# Side-chain substitutions in a minibinder against ribonuclease VapC

The target is ribonuclease VapC from Streptomyces, possibly a single domain of it.

Target sequence: MKRYHFAVVDTSVLLAVYNRKDEHHDRAVQALSLVERLVVSPMVLAELDYHLTTKISGKAAADALASMRAWAGTDRLKLATVGWPLISEAEQLMRRYADQDAIGMTDAVNAVLAWALPSPAILALDHHYRDVIAPRTAKEPPLHVVPDPL

Starting binder sequence: MNKEKLRKLFDKYAPDLEEKDFEALLAFVDYLYENYDLDDILGDDEDGEEFSDTINILFSFSLAFLGLNEKQAFNLVKAFKEMVKEAKKENQ

A model of the two together, with the target as the first chain:
């Protein structure tokens, strides 16, 4: 049964899905299985490529993208459109945390994308989404991070 | 590629699969046949409980997105390997 109509996926969850020996593999797989429509940013795909190429091979990275491509033509997976207006929102979020617990552009883009959803769900294993990134206004809901912490 | 056999395989291991999801998987399987030597990928006939890195990378996202647990995913991939072997024999 799908619990989340929409969710943005962070690189950390995808990496755990692709590594069956990852200590978080089962949690990442379960989290992914609960989403009806997955939103993937181009930055996440670039990070996935970097990490799979570095840890395994360039072939593994290309194979992972091919496996995800099978879903991109469906209603189950959407490649997010990221233009300068969205990048500007991400930059502002990055500046908000730059002096303390800095966040990267990929995290910032994912947060902005999630807040554009009816309910701002993110699949992530990284602590920043839960512990650092706060709503930008009083009316904006907190990011809903899945899976729950151990 | 035999669409009917593939459909029966997925009906057994992913019975709630919607038609759009099956069509996406068919497109992915066609991509595999066009771009990979499936004999080389699946020809690792090691008797193990673990997939090779290549198999793991190619299938893990899709099987997770289908909501299969690790045992279901393993059985589906093993059955797919047997289907590819059968197709190879028919082309000889």
């Amino acid at each position: 049964m799908k619990r989340y109509h929409f969710a943005v996926v962070d690189t950390s969850v995808l990496l755990a899905v692709y590594n069956r020996k990852d200590e978080h593999h089962d949690r990442a797989v379960q989290a992914l299985s609960l989403v009806e429509r997955l939103v993937v940013s181009p930055m996440v795909l670039a990070e996935l490529d970097y990490h799979l190429t570095t840890k395994i091979s360039g072939k593994a990275a290309a194979d992972a993208l091919a496996s995800m491509r099978a879903w991109a033509g469906t209603d189950r997976l959407k490649l997010a459109t990221v233009g300068w207006p969205l990048i500007s929102e991400a930059e502002q979020l990055m500046r908000r945390y730059a002096d303390q617990d800095a966040i990267g552009m990929t995290d910032a883009v994912n947060a902005v994308l999630a807040w554009a959803l009816p309910s701002p769900a993110i699949l992530a294993l990284d602590h920043h989404y839960r512990d650092v990134i706060a709503p930008r206004t009083a009316k904006e809901p907190p990011l809903h991070v899945v899976p729950d912490p151990l | 590629m035999n669409k009917e056999k593939l459909r029966k395989l997925f009906d057994k291991y992913a019975p709630d699969l919607e038609e759009k999801d099956f069509e996406a998987l068919l497109a992915f399987v066609d991509y595999l046949y066009e771009n990979y030597d499936l004999d080389d990928i699946l020809g690792d006939d090691e008797d193990g409980e673990e997939f090779s890195d290549t198999i793991n990378i190619l299938f893990s996202f899709s099987l997770a997105f289908l909501g299969l647990n690790e045992k279901q995913a393993f059985n589906l991939v093993k059955a797919f390997k047997e289907m590819v072997k059968e197709a190879k024999k028919e082309n000889q």

Nothing here has been measured: every structure and every effect on binding is a model's prediction.

## Helix 4 and the surroundings of target W71

The first variant makes the substitution S62->T in the binder, and its predicted effect is a large drop in affinity. In the starting design, S62 on helix 4 lies against target W71 and hydrogen-bonds to it. The variant cannot be placed reliably on the target, so its contacts are unknown. Threonine keeps the hydroxyl but adds a branching methyl group, which may be too much for the space beside the tryptophan ring. The starting design remains the incumbent.

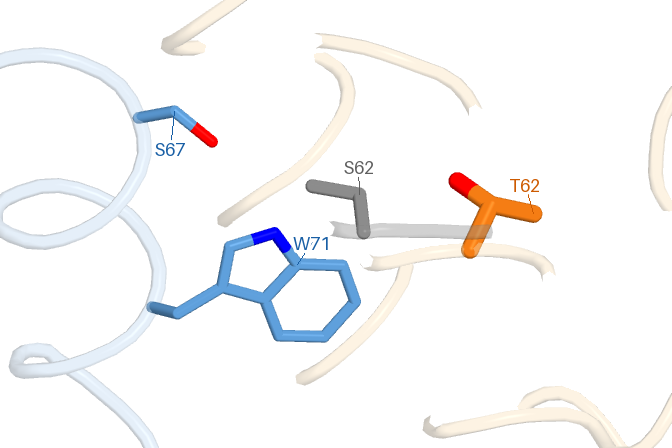
Binder S62->T beside target S67 and W71, with the old side chain in gray, the new one in orange and target residues in blue, as in all the close-ups. The close-ups each come from a single predicted structure, whose polar contacts are dashed; the text counts only contacts that most of the models share.

With E50->A, the prediction points to lower affinity. E50 sits in a binder loop and only grazes target K21, while alanine makes no lasting contact and the binder settles into a different pose. Losing a faint attraction to the lysine could contribute, but so marginal a contact does not really explain the shift. E50 stays.

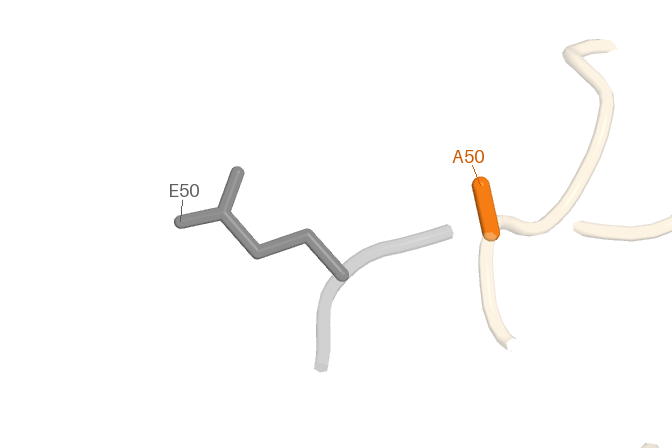
Binder E50->A, with the old binder laid onto the new pose and no target residue near enough to draw.

The variant combining L58->E and L66->E is estimated to have far lower affinity than the incumbent. Both leucines belong to binder helix 4, where L58 rests against target D63 and L66 against target W71. With the glutamates, the model finds no trustworthy arrangement of the complex. One would plausibly put negative charge beside an aspartate, and the other would replace greasy cover for an aromatic ring with a group that prefers water. Their separate effects are unknown, and neither is kept.

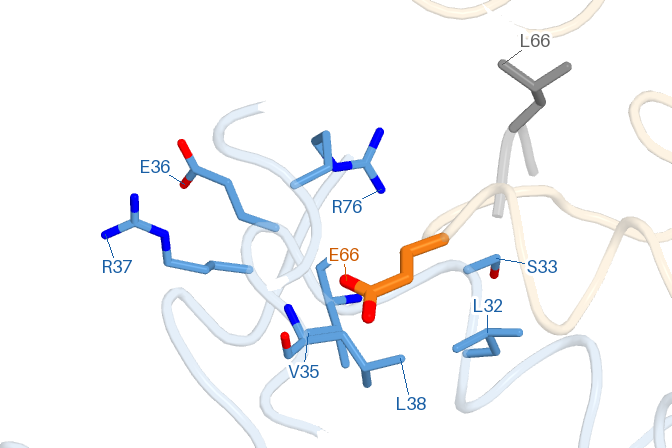
Binder L66->E, with the variant laid onto the earlier design's pose, shown with target L32, S33, V35, E36, R37, L38 and R76.

Together, D21->Y and T54->D are predicted to weaken binding severely. Binder D21, on helix 2, touches target W71 and forms a salt bridge with target R76, whereas binder T54, on helix 4, has no persistent partner. No dependable pose emerges for the variant. Tyrosine cannot reproduce the salt bridge and needs much more room, but the new aspartate at 54 could also be responsible. Both are dropped.

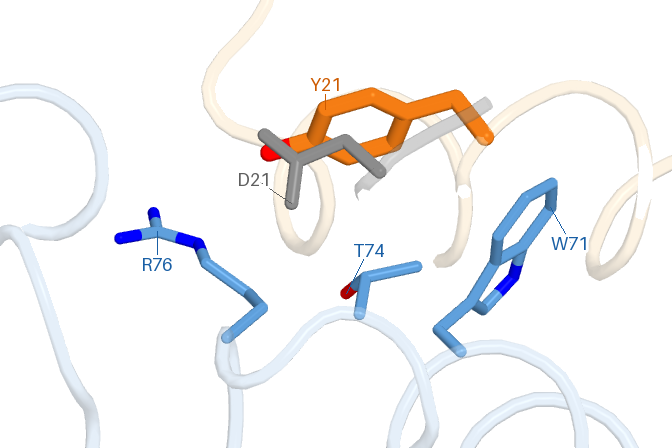
Binder D21->Y with target W71, T74 and R76.

The pairing of L58->H and F65->G is worth a look for its computed effect, a steep loss of binding. Binder L58 adjoins target D63. Binder F65 nestles among target L32, L38, W71 and R76, and makes backbone hydrogen bonds with target K2 and R76. Once again the variant's placement is uncertain. Glycine removes the entire ring and tends to loosen a helix, a plausible cause, although the more polar histidine at 58 may share in it. The starting design is still the incumbent.

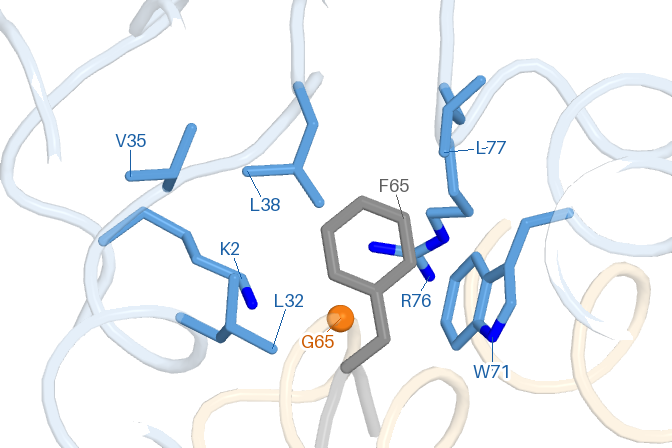
Binder F65->G with target K2, L32, V35, L38, W71, R76 and L77.

## The face bearing target R20, D26 and V29

What N56->D and E70->K do to this binder, by prediction, is raise its affinity. On binder helix 4, N56 merely leans against target R20, and the similarly sized aspartate turns that contact into a salt bridge. On binder helix 5, E70 pairs with target R20 but also sits near the like charge of target D26. Lysine forms a salt bridge with D26 instead.

The arginine thus keeps an acidic partner while a repulsion becomes an attraction. This seems to outweigh two losses elsewhere: the contact of binder D21 with target W71, and the backbone hydrogen bond from binder F65 to target R76. Neither substitution is tried alone, so the credit belongs to the pair, and both enter the new incumbent.

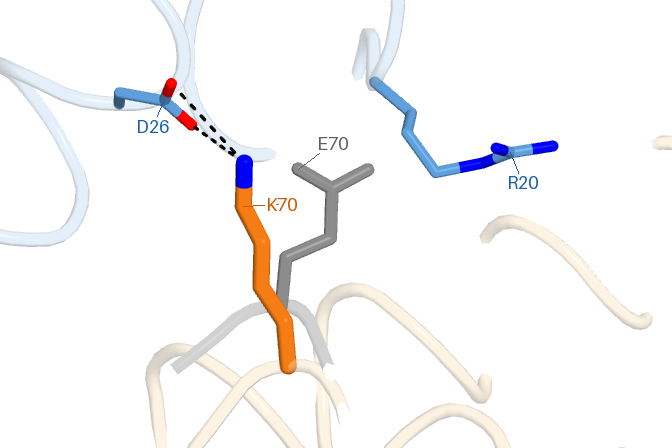
Binder E70->K with target R20 and D26.

For L63->M, the modelled affinity goes sharply down. L63, on binder helix 4, only brushes target H25 and V29. Methionine makes fuller contact with V29, and binder D21 regains target W71. These gains do not account for the result, though a flexible chain may support the helix less well than leucine does. L63 is retained.

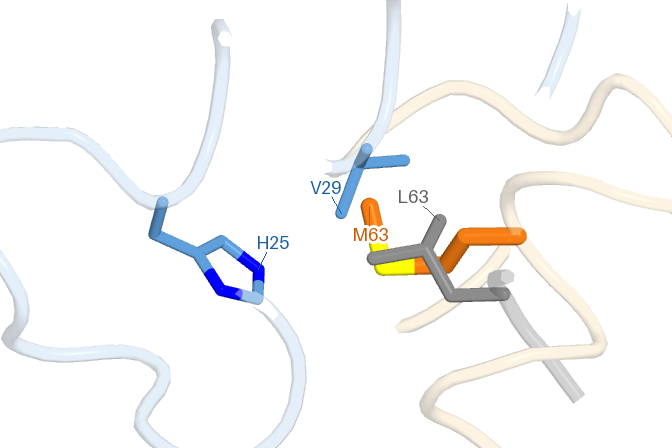
Binder L63->M with target H25 and V29.

## Helices 2 and 4 against the target's helical surface

The affinity of the A24->I variant is estimated to fall far below the incumbent's. Here A24, on binder helix 2, lies just within reach of target A70 and T74, while isoleucine presses against target W71 and T74. A hydrophobic side chain suits a tryptophan neighbor chemically, but this branched one may hold the helix away from a surface that alanine lets it approach. The alanine stays.

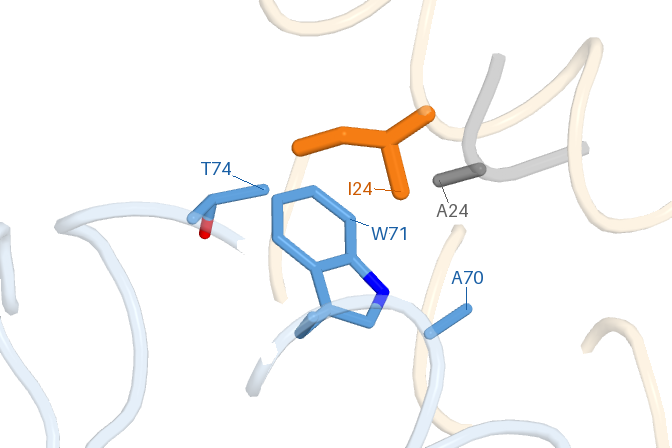
Binder A24->I with target A70, W71 and T74.

E50->D with A64->F is expected to weaken binding greatly. Neither acid at binder loop position 50 holds on to the target. On helix 4, binder A64 sits against target V17, whereas phenylalanine reaches target L32 and L38, and binder F65 picks up target L77. The large ring may disturb the seating of the helix despite finding hydrophobic partners. However, position 50 has already proved sensitive without much contact, so its part cannot be dismissed. The incumbent is unchanged.

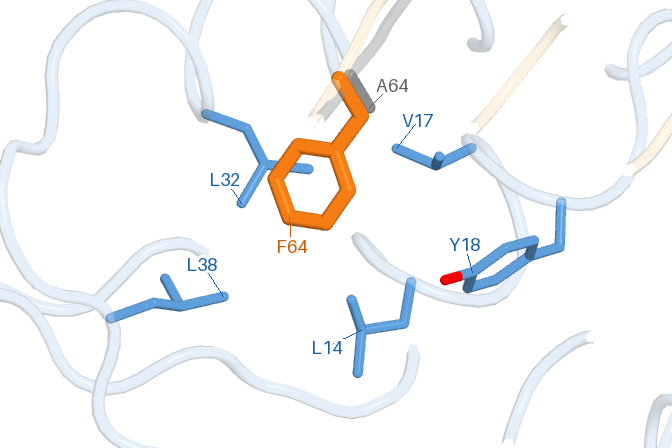
Binder A64->F with target L14, V17, Y18, L32 and L38.

F59->Y deserves attention because the model has it improving binding. At this position on binder helix 4, both rings lie against target R20. Tyrosine preserves an aromatic face, a good partner for arginine, and its hydroxyl may be more comfortable in these polar surroundings. No new hydrogen bond to the target appears, so the contacts leave the reason open. Y59 joins D56 and K70 in the incumbent.

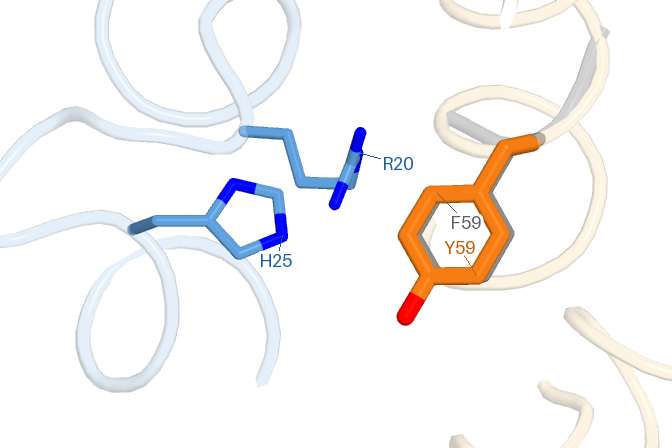
Binder F59->Y with target R20 and H25.

The computed consequence of A24->M plus Y36->K is much lower affinity. Binder A24 now rests on target W71, and methionine spreads across target A70, W71 and T74. In a binder loop, Y36 touches and hydrogen-bonds to target D63; lysine keeps the contact and substitutes a salt bridge.

Elsewhere, binder I57 gains target A60 and binder F65 gains target S67. Meanwhile binder E18 loses its salt bridge to target R76, binder K20 leaves target T74, and binder F61 leaves target W71. This reshuffling fits the idea that position 24 has little spare room, although the lysine may also matter. Neither substitution is carried forward.

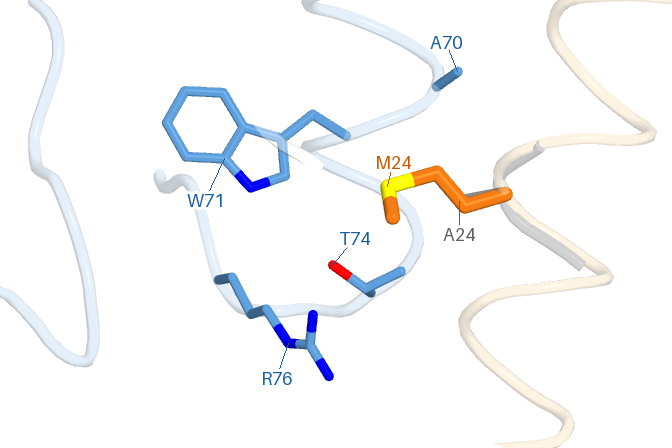
Binder A24->M with target A70, W71, T74 and R76.

With Y36->K and I57->Y, the prediction again shows a large decline in affinity. Binder K36 forms the same salt bridge to target D63 in place of the tyrosine's hydrogen bond. On binder helix 4, I57 fits against target Y18, D63 and A64. Tyrosine keeps those neighbors and also reaches target A60, hydrogen-bonding to its backbone, while binder F51 gains target R20.

The richer contacts do not explain the decline. Both variants containing K36 fare badly, suggesting that a salt bridge may be a poor trade for the ring at 36, but the lysine is never tested alone. Y36 and I57 remain.

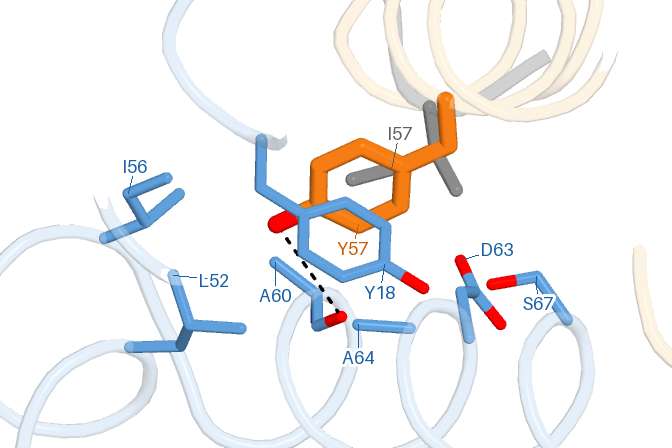
Binder I57->Y with target Y18, L52, I56, A60, D63, A64 and S67.

## The rim near target T74 and R76

The L17->K variant is estimated to have higher affinity than the incumbent. Position 17 lies in the binder loop before helix 2, and neither side chain engages the target consistently. The visible change is that binder D21 returns to target W71. Lysine may favor a loop shape that seats helix 2 better, though any such effect is indirect and uncertain. K17 is carried forward.

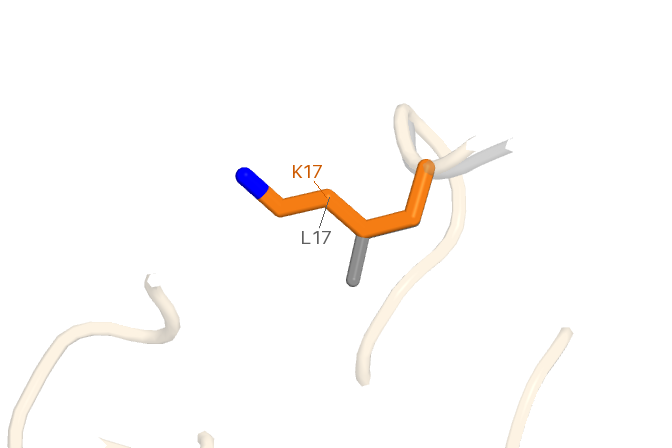
Binder L17->K, with no target residue near enough to draw.

A27->S combined with F65->I is predicted to weaken binding. On binder helix 2, A27 skims target A70, and serine skims target R69 instead. Binder F65 contacts target M68 and W71; isoleucine keeps W71 and makes a backbone hydrogen bond to target R76, but loses M68. Binder A24 gains target A70, yet binder D21, A24 and F61 all lose W71. Thinner cover of that tryptophan is a reasonable explanation, though it cannot be assigned to either substitution alone. Both are set aside.

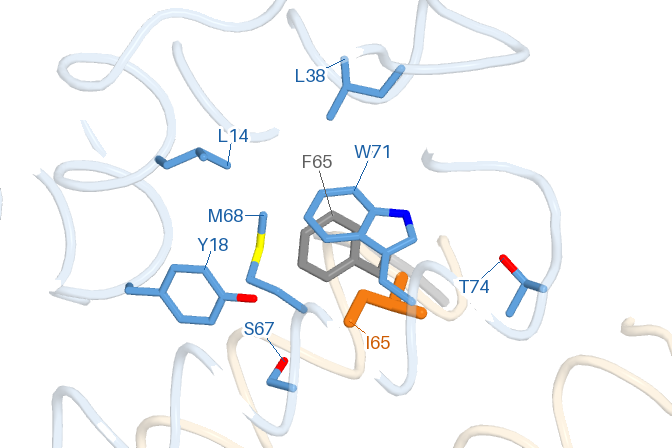
Binder F65->I with target L14, Y18, L38, S67, M68, W71 and T74.

K20->E with T54->L is notable for a large modelled loss of binding. K20, on binder helix 2, touches target T74 and hydrogen-bonds to its backbone, despite the nearby like charge of target R76. Glutamate stays against T74 and forms a salt bridge with R76, but gives up the hydrogen bond. Binder position 54 only grazes target D63 as either threonine or leucine, and binder F51 gains target R20.

The backbone hydrogen bond may be worth more than another acid for an arginine already paired with binder E18 and D21. The leucine could also carry a cost. The incumbent keeps K20 and T54.

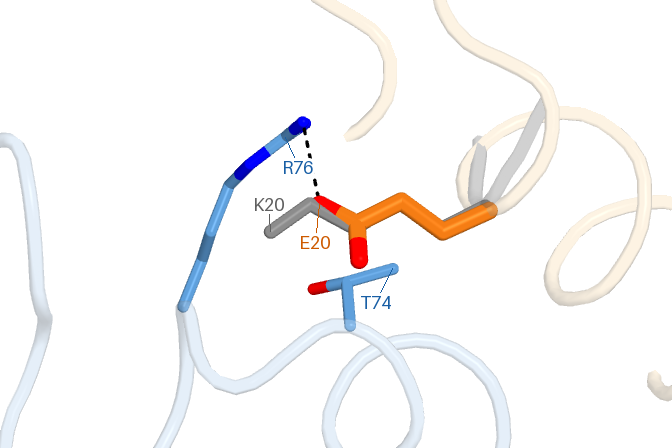
Binder K20->E with target T74 and R76.

## The whole interface

The best design overall carries L17->K, N56->D, F59->Y and E70->K. It is predicted to bind far better than the starting design, and its interface is modelled with confidence.

Final binder sequence: MNKEKLRKLFDKYAPDKEEKDFEALLAFVDYLYENYDLDDILGDDEDGEEFSDTIDILYSFSLAFLGLNKKQAFNLVKAFKEMVKEAKKENQ

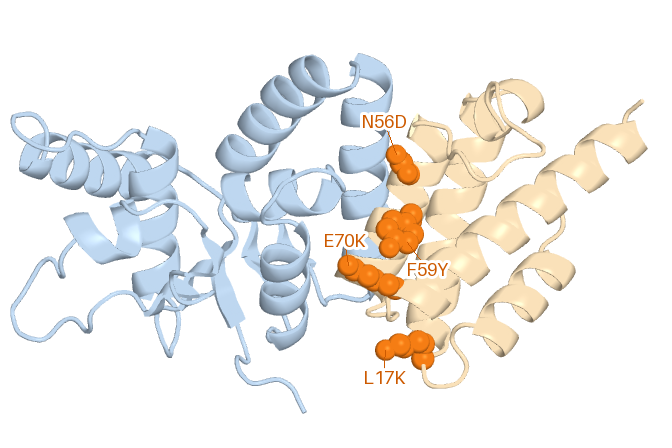
The whole final complex, with the target in pale blue, the binder in pale orange and the side chains that differ from the start as orange spheres.

The predictions favor a closely fitted, largely hydrophobic center. Target W71 is surrounded by binder D21, A24, F61, F65 and L66. Along helix 4, binder I57, S60, L63 and A64 meet the surface formed by target V17, Y18, V29, D63 and A64, with S60 hydrogen-bonding to the V17 backbone. Binder F28 covers target A66 and S67. The preferred pattern is aromatic rings at binder 61 and 65, aliphatic chains at 57, 58, 63 and 66, and small residues at 24, 62 and 64, although several of these are changed only in pairs or not at all.

Around that center, the predictions favor matched polar partners: an acid at binder 56 and tyrosine at 59 for target R20, lysine at binder 70 for target D26, and acids at binder 18 and 21 for target R76. Binder Y31 and Y36 hydrogen-bond to target D63, binder K20 reaches the backbone of target T74, and lysine is preferred to leucine at binder 17, off the interface.

The predictions argue against enlarging the small positions, putting acids in place of the helix 4 leucines, or stripping the ring from binder 65. An added contact or salt bridge is not enough reason to keep a substitution, especially when it costs an existing hydrogen bond or the fit around target W71.